# A helical minibinder against an ABC-type transport auxiliary lipoprotein

This site posed a problem of mixed chemistry: a binder had to cover valine, proline and alanine side chains while accommodating the charged residues and loop backbone around them. The surface belonged to an ABC-type transport auxiliary lipoprotein component domain-containing protein from Pseudomonadota.

Target sequence: MVRSSHIAAAALLAAFLGGCGGAAPLTFDLAALPAAGRPIAAGRSIVVSEPVSIQPFEADRIIVRENGGALSFLGGGQWADRLPRLIQTRLIQSLENSGRLRSVSRPGDKVVADYQLISEIRAFDVQSGTGEAVVDLSLKLVADGTGKVAAARIFTARVPVSKIDAGSGARALDQALTVVLADVVRWVNSGR

The 63-residue minibinder met it with two helices and their connecting loop.

Starting design: MDEKMYKKYRNAYEMFESLKEQFEEDLKEGLVSEASLQQAKEYVEYYKKEYQRYERKIEEEQQ

Co-folded model of the target and the binder:
Amino acid sequence: MVRSSHIAAAALLAAFLGGCGGAAPLTFDLAALPAAGRPIAAGRSIVVSEPVSIQPFEADRIIVRENGGALSFLGGGQWADRLPRLIQTRLIQSLENSGRLRSVSRPGDKVVADYQLISEIRAFDVQSGTGEAVVDLSLKLVADGTGKVAAARIFTARVPVSKIDAGSGARALDQALTVVLADVVRWVNSGR
Amino acid sequence: MDEKMYKKYRNAYEMFESLKEQFEEDLKEGLVSEASLQQAKEYVEYYKKEYQRYERKIEEEQQ
């Protein structure tokens, strides 16, 4: 009787240990610019489309560009959402937080806007060869009524990475994105 | 090499110093928050310490 209990307890303990398979990946956010204290109710209305990109940047993985150009990912970490949606959300929030626009919305919100902001993720990766995080976004403001490109600009920032791992990479990419977001907000608000 | 790392950290320092200077002006106009400026100041301080660390290493290697 008691011996049978020890055998059963050992089997249950082994089952519990088997349930402790590898650690879940850490989830990393990307920050928007904080809100200014003085919103202005006037200004343009802008619709922000989800950025387009090649497939490696379409997922929630933190991308490494290896020597020779191969793309891989940093293990143990992921973004809080699909990268294009996360960047779209932080663009919208940063533009809203500037307080200089009448409205900032998504496609399908049935909001008539003055401009559509379209973008491409050209790079959002850690370059293992240089030890730098690179954010490179191409943005266009397209007049909604005519479809004419009113302004277009490429925004780039590079931040050194202390280690090629998910935490250091995510931190450096977030810092590079902060610079890019600041430049984008300034560019949009300049009326260009 | 330490020279390559120095240049990268120096460039990042300059980028965040420029961001900080822009935010100082924008704060006067109410276009950014004090939180934004404080964040830029923290990045400036971090990258300043890092490029100065490599600067000292390079000086020591030349002796």

All structures and binding outcomes here came from computation, not measurement. Each trial mutated the best design so far, called the reference, and was compared with it.

## Trial 1

Asparagine in place of Asp26 (helix 1) and phenylalanine in place of Gln39 (helix 2) gave a large predicted loss. Asp26 had formed a salt bridge with target Arg186, whereas Gln39 only grazed target Thr178. The variant could not be placed reliably. Neutralizing the acid was a plausible cause, though the mutations were not separated.

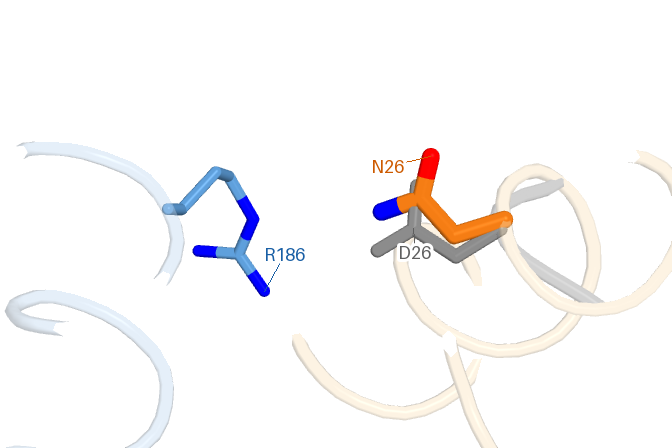
Asparagine (orange) in place of Asp26 (gray), overlaid on the reference pose, with target Arg186 (blue). In every panel, a dashed line is a polar contact in that particular model; a bond that most other predictions lack is treated as absent in the text.

## Trial 2

With glutamate in place of Lys8 and phenylalanine in place of Leu19, both in helix 1, computed binding went down sharply. Lys8 had hydrogen-bonded to the backbone of target Thr130 and lain against target Glu132 and Pro160, while Leu19 brushed target Thr178, Val179 and Ala182. No dependable complex emerged, so charge repulsion and crowding by the ring remained conjectures.

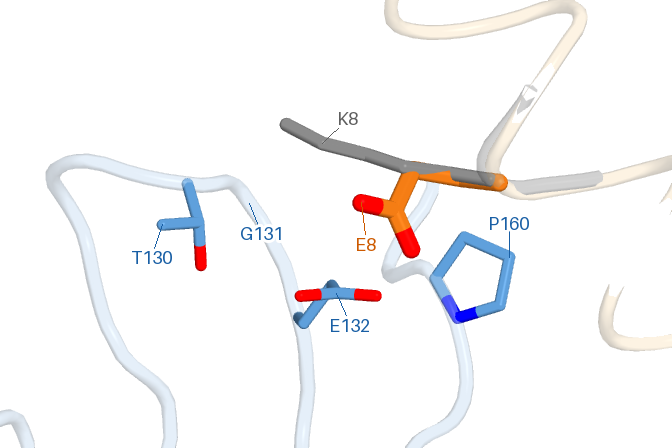
Glutamate in place of Lys8, overlaid on the reference pose, with target Thr130, Glu132 and Pro160.

## Trial 3

Glutamate in place of Tyr9, isoleucine in place of Phe16 and alanine in place of Asp26 greatly reduced predicted binding. Along helix 1, Tyr9 had rested on target Pro160, and Phe16 had covered target Val159, Gln175 and Val179. The new arrangement was uncertain, but losing either ring or the Asp26 salt bridge could have contributed.

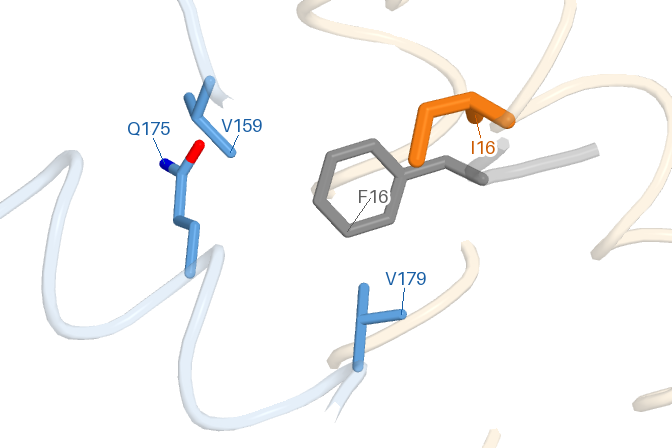
Isoleucine in place of Phe16, overlaid on the reference pose, with target Val159, Gln175 and Val179.

## Trial 4

A variant with arginine in place of Tyr43 and asparagine in place of Tyr47 underperformed badly in silico. From helix 2, Tyr43 had met target Gln175 and Thr178, while Tyr47 lay against target Val159 and Pro160 and hydrogen-bonded to Gln175. The binder's position became uncertain, perhaps because the polar replacements covered this surface poorly.

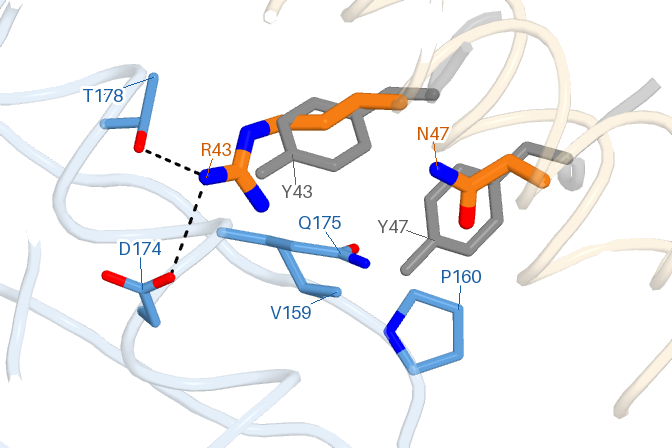
Arginine in place of Tyr43 and asparagine in place of Tyr47, with target Val159, Pro160, Gln175 and Thr178.

## Trial 5

Tyrosine in place of Met15 (helix 1) and phenylalanine in place of Ser33 (loop) were expected to make a much weaker binder. Met15 had leaned on target Val179, and Ser33 had skimmed target Pro34 through Ala36. Rigid rings may have fitted poorly where flexible or small residues had been, although no trustworthy structure showed this.

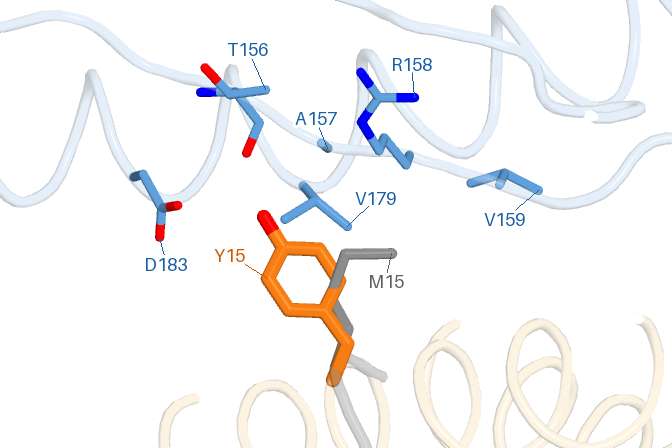
Tyrosine in place of Met15, overlaid on the reference pose, with target Ala157, Val159, Val179 and Asp183.

## Trial 6

Valine in place of Asp26 reduced predicted binding. The salt bridge to target Arg186 disappeared, and valine found no lasting partner. Binder Tyr47 also lost its packing against target Val159 and Gln175, and contact with target Pro34 passed from binder Ala35 to Ser36. This lone mutation suggested that the charge pair helped seat the binder.

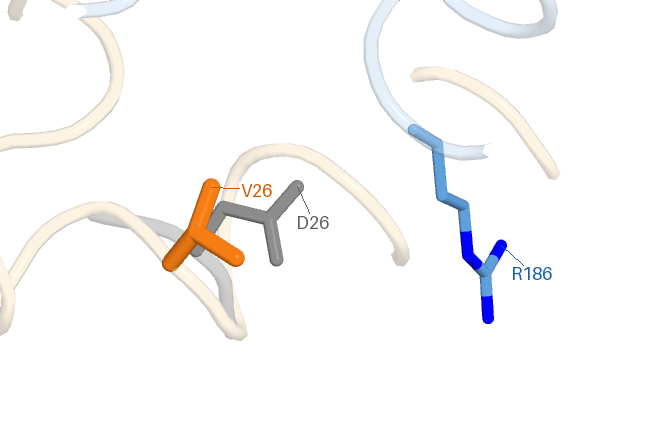
Valine in place of Asp26, with target Arg186.

## Trial 7

With glutamate in place of Asp26, computed binding went down. Despite keeping the charge, glutamate did not hold on to target Arg186, and binder Ser36 again met target Pro34. The extra methylene probably misplaced the carboxylate, implying that length mattered here as well as charge.

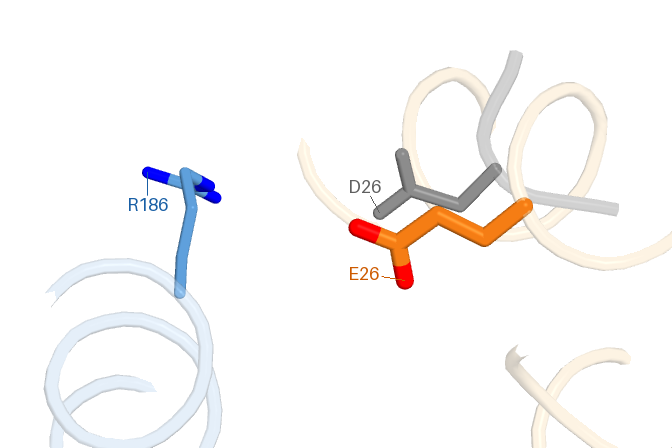
Glutamate in place of Asp26, with target Arg186.

## Trial 8

Phenylalanine in place of Ala12 (helix 1) and tryptophan in place of Val32 (loop) produced a large predicted loss. Ala12 had sat against target Pro160, and Val32 had just reached target Ala36. Either bulky ring might have pushed the partners apart, but the modelled complex was too uncertain to tell.

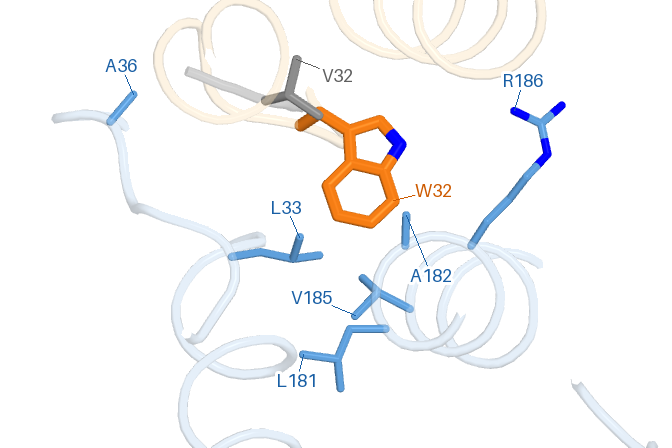
Tryptophan in place of Val32, with target Leu33, Ala36, Ala182 and Val185.

## Trial 9

Glutamine in place of Leu19 and isoleucine in place of Ser33 sharply reduced predicted binding. Both original residues had made only glancing contacts, Leu19 around target Val179 and Ser33 around target Ala35, which did not explain so large an effect. With no reliable placement, partial burial of a polar amide and strain in the loop were only guesses.

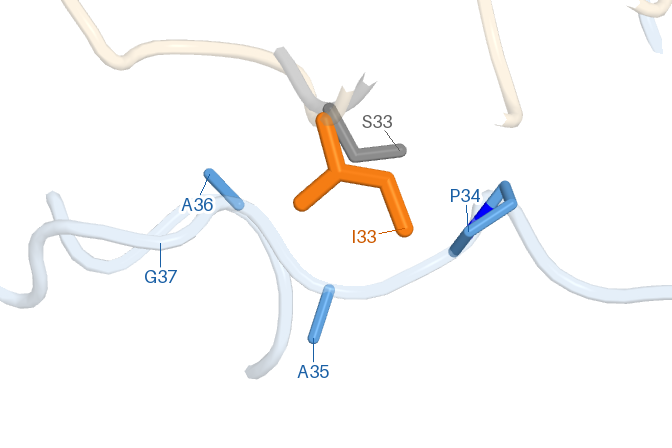
Isoleucine in place of Ser33, overlaid on the reference pose, with target Pro34 through Gly37.

## Trial 10

With valine in place of Tyr9, glutamate in place of Phe16 and tyrosine in place of Gln22, all in helix 1, the design underperformed severely in silico. Tyr9 and Phe16 had covered target Pro160, Val159 and Val179, and Gln22 had lain beside target Arg186. No clear binding mode remained. Placing a charge against valines was likely costly, though that mutation was not isolated.

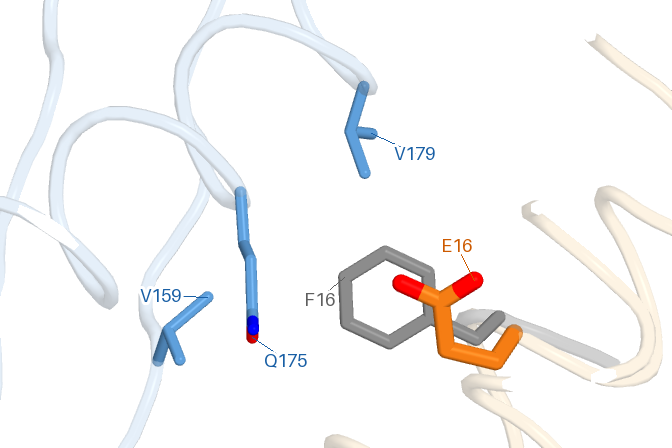
Glutamate in place of Phe16, overlaid on the reference pose, with target Val159, Gln175 and Val179.

## Trial 11

Valine in place of Phe16, glutamate in place of Gln22 and phenylalanine in place of Leu31 sent computed binding far down. Leu31, in the loop, had touched target Arg100. The complex was poorly defined, but valine probably covered less of target Val159 and Val179 than Phe16 had. The effect of an acid near target Arg186 could not be disentangled.

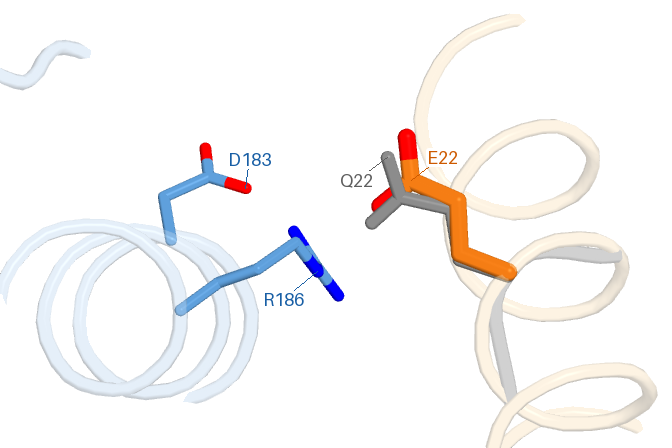
Glutamate in place of Gln22, overlaid on the reference pose, with target Asp183 and Arg186.

## Trial 12

Valine in place of Leu19 and phenylalanine in place of Ser36 (helix 2) brought a large predicted loss. Leu19 had only brushed the target helix, and Ser36 target Pro34, so the contacts explained little, and the variant had no convincing placement. Valine's low helix propensity or phenylalanine's bulk may have been responsible.

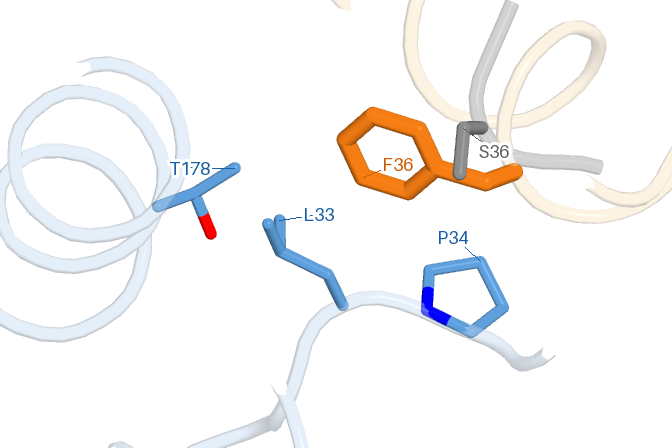
Phenylalanine in place of Ser36, with target Leu33, Pro34 and Thr178.

## Trial 13

Tyrosine in place of Leu31 left predicted binding essentially unchanged. Tyrosine rested against target Arg100 as leucine had, so its ring and hydroxyl apparently added little at this loop position. The starting design remained the reference.

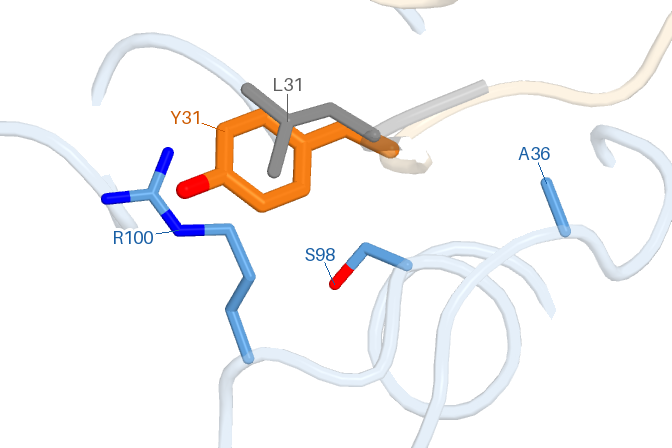
Tyrosine in place of Leu31, with target Ala36, Ser98 and Arg100.

## Trial 14

Aspartate in place of Gln22 improved predicted binding. Where glutamine had simply lain against target Arg186, Asp22 added a salt bridge and a backbone hydrogen bond. These seemingly outweighed both the nearby negative charge of target Asp183 and the lost packing of binder Tyr47 against target Gln175. Contact with target Pro34 shifted from binder Ala35 to Ser36. This variant became the reference.

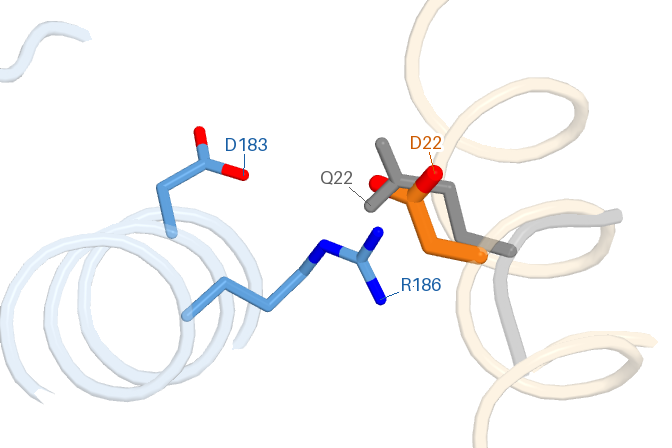
Aspartate in place of Gln22, with target Asp183 and Arg186.

## Trial 15

Glutamate in place of Ala35 and histidine in place of Tyr47, both in helix 2, gave a predicted gain. Ala35 had lacked a consistent partner, whereas the longer Glu35 reached target Pro34. His47 only grazed the target, giving up tyrosine's packing against Pro160 and hydrogen bond to Gln175. This trade did not clearly explain the gain, and neither mutation could be credited alone. Both were carried forward.

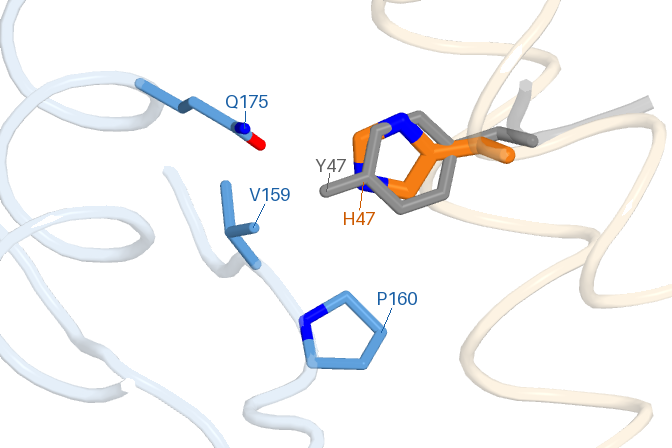
Histidine in place of Tyr47, with target Val159, Pro160 and Gln175.

## Trial 16

With arginine in place of Lys8, alanine in place of Leu31 and alanine in place of Val32, the design outperformed the reference in silico. Arg8 kept lysine's contacts with target Thr130 and Glu132, while Ala31 largely let go of target Arg100. Binder Ala32 and Gly30 gained backbone-to-backbone hydrogen bonds with target Gly37 and Arg38, respectively. Binder Leu19 settled against target Val179, and Asp22 recovered its backbone hydrogen bond to target Arg186.

Smaller side chains may have let the two loops approach closely enough to pair, though no mutation was tested alone. All three entered the reference.

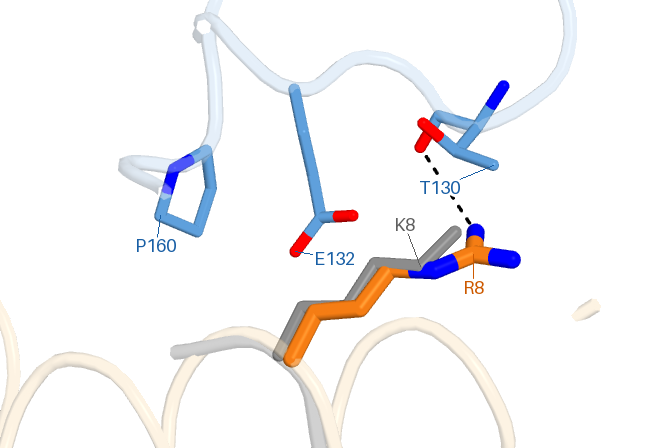
Arginine in place of Lys8, with target Thr130, Glu132 and Pro160.

## Trial 17

With alanine in place of Lys49, computed binding stayed about level. Neither residue at this helix 2 position engaged the target consistently, which fitted the neutral result. The mutation was not kept.

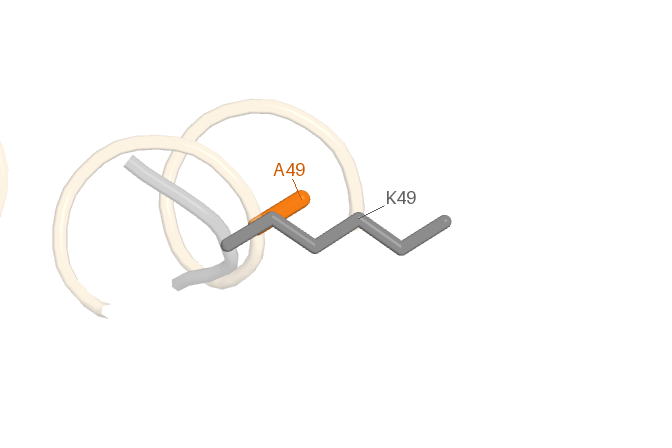
Alanine in place of Lys49, with no target residue near enough to draw.

## Trial 18

Asparagine in place of Asp2, aspartate in place of Glu29 and glutamate in place of Tyr46 were expected to make a far weaker binder. In helix 1, Asp2 had had no regular target partner, while Glu29 made a backbone hydrogen bond to target Arg100. Tyr46, in helix 2, had skimmed target Ser162. These contacts did not account for the loss, and the variant, which could not be positioned reliably, was dropped.

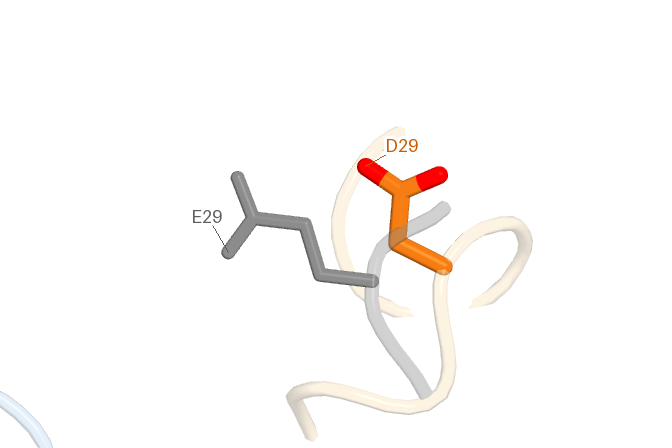
Aspartate in place of Glu29, overlaid on the reference pose, with no target residue near enough to draw.

## The final design

The best design came from trial 16 and far outperformed the start in silico, with a confidently modelled interface. It carried Arg8, Asp22, Ala31, Ala32, Glu35 and His47.

Final sequence: MDEKMYKRYRNAYEMFESLKEDFEEDLKEGAASEESLQQAKEYVEYHKKEYQRYERKIEEEQQ

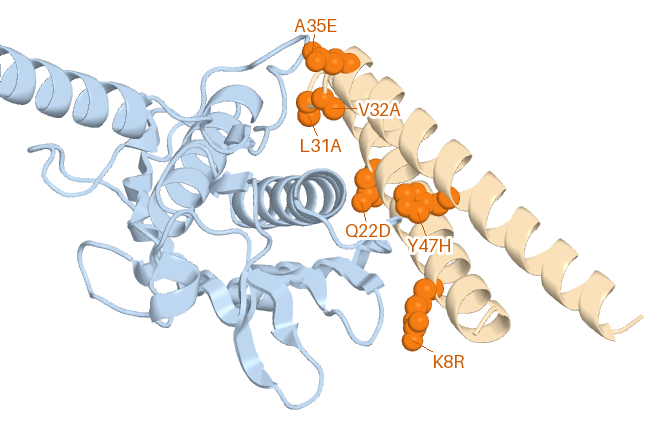
The final complex, with the target pale blue, the binder pale orange and side chains that differ from the start as orange spheres.

## What the target wanted

The predictions favored acids on helix 1 around target Arg186, which formed salt bridges with binder Asp22, Glu25 and Asp26. Single mutations gave the clearest evidence: aspartate was preferred over glutamine at position 22, and over valine or glutamate at 26.

They also favored hydrophobic cover for target Val159, Pro160, Val179 and Ala182, supplied by binder Tyr9, Ala12, Met15, Phe16, Leu19 and Phe23, with Tyr43 against target Gln175. The best design kept a basic residue at position 8 near target Glu132, reached target Pro34 with Glu35, and had small residues at 31 and 32, where its loop paired with the target's backbone.

The predictions argued against stripping the ring from binder position 16, making position 8 acidic, or adding bulky aromatics at 12, 15, 19, 32, 33 or 36, although these warnings all rested on combined mutations.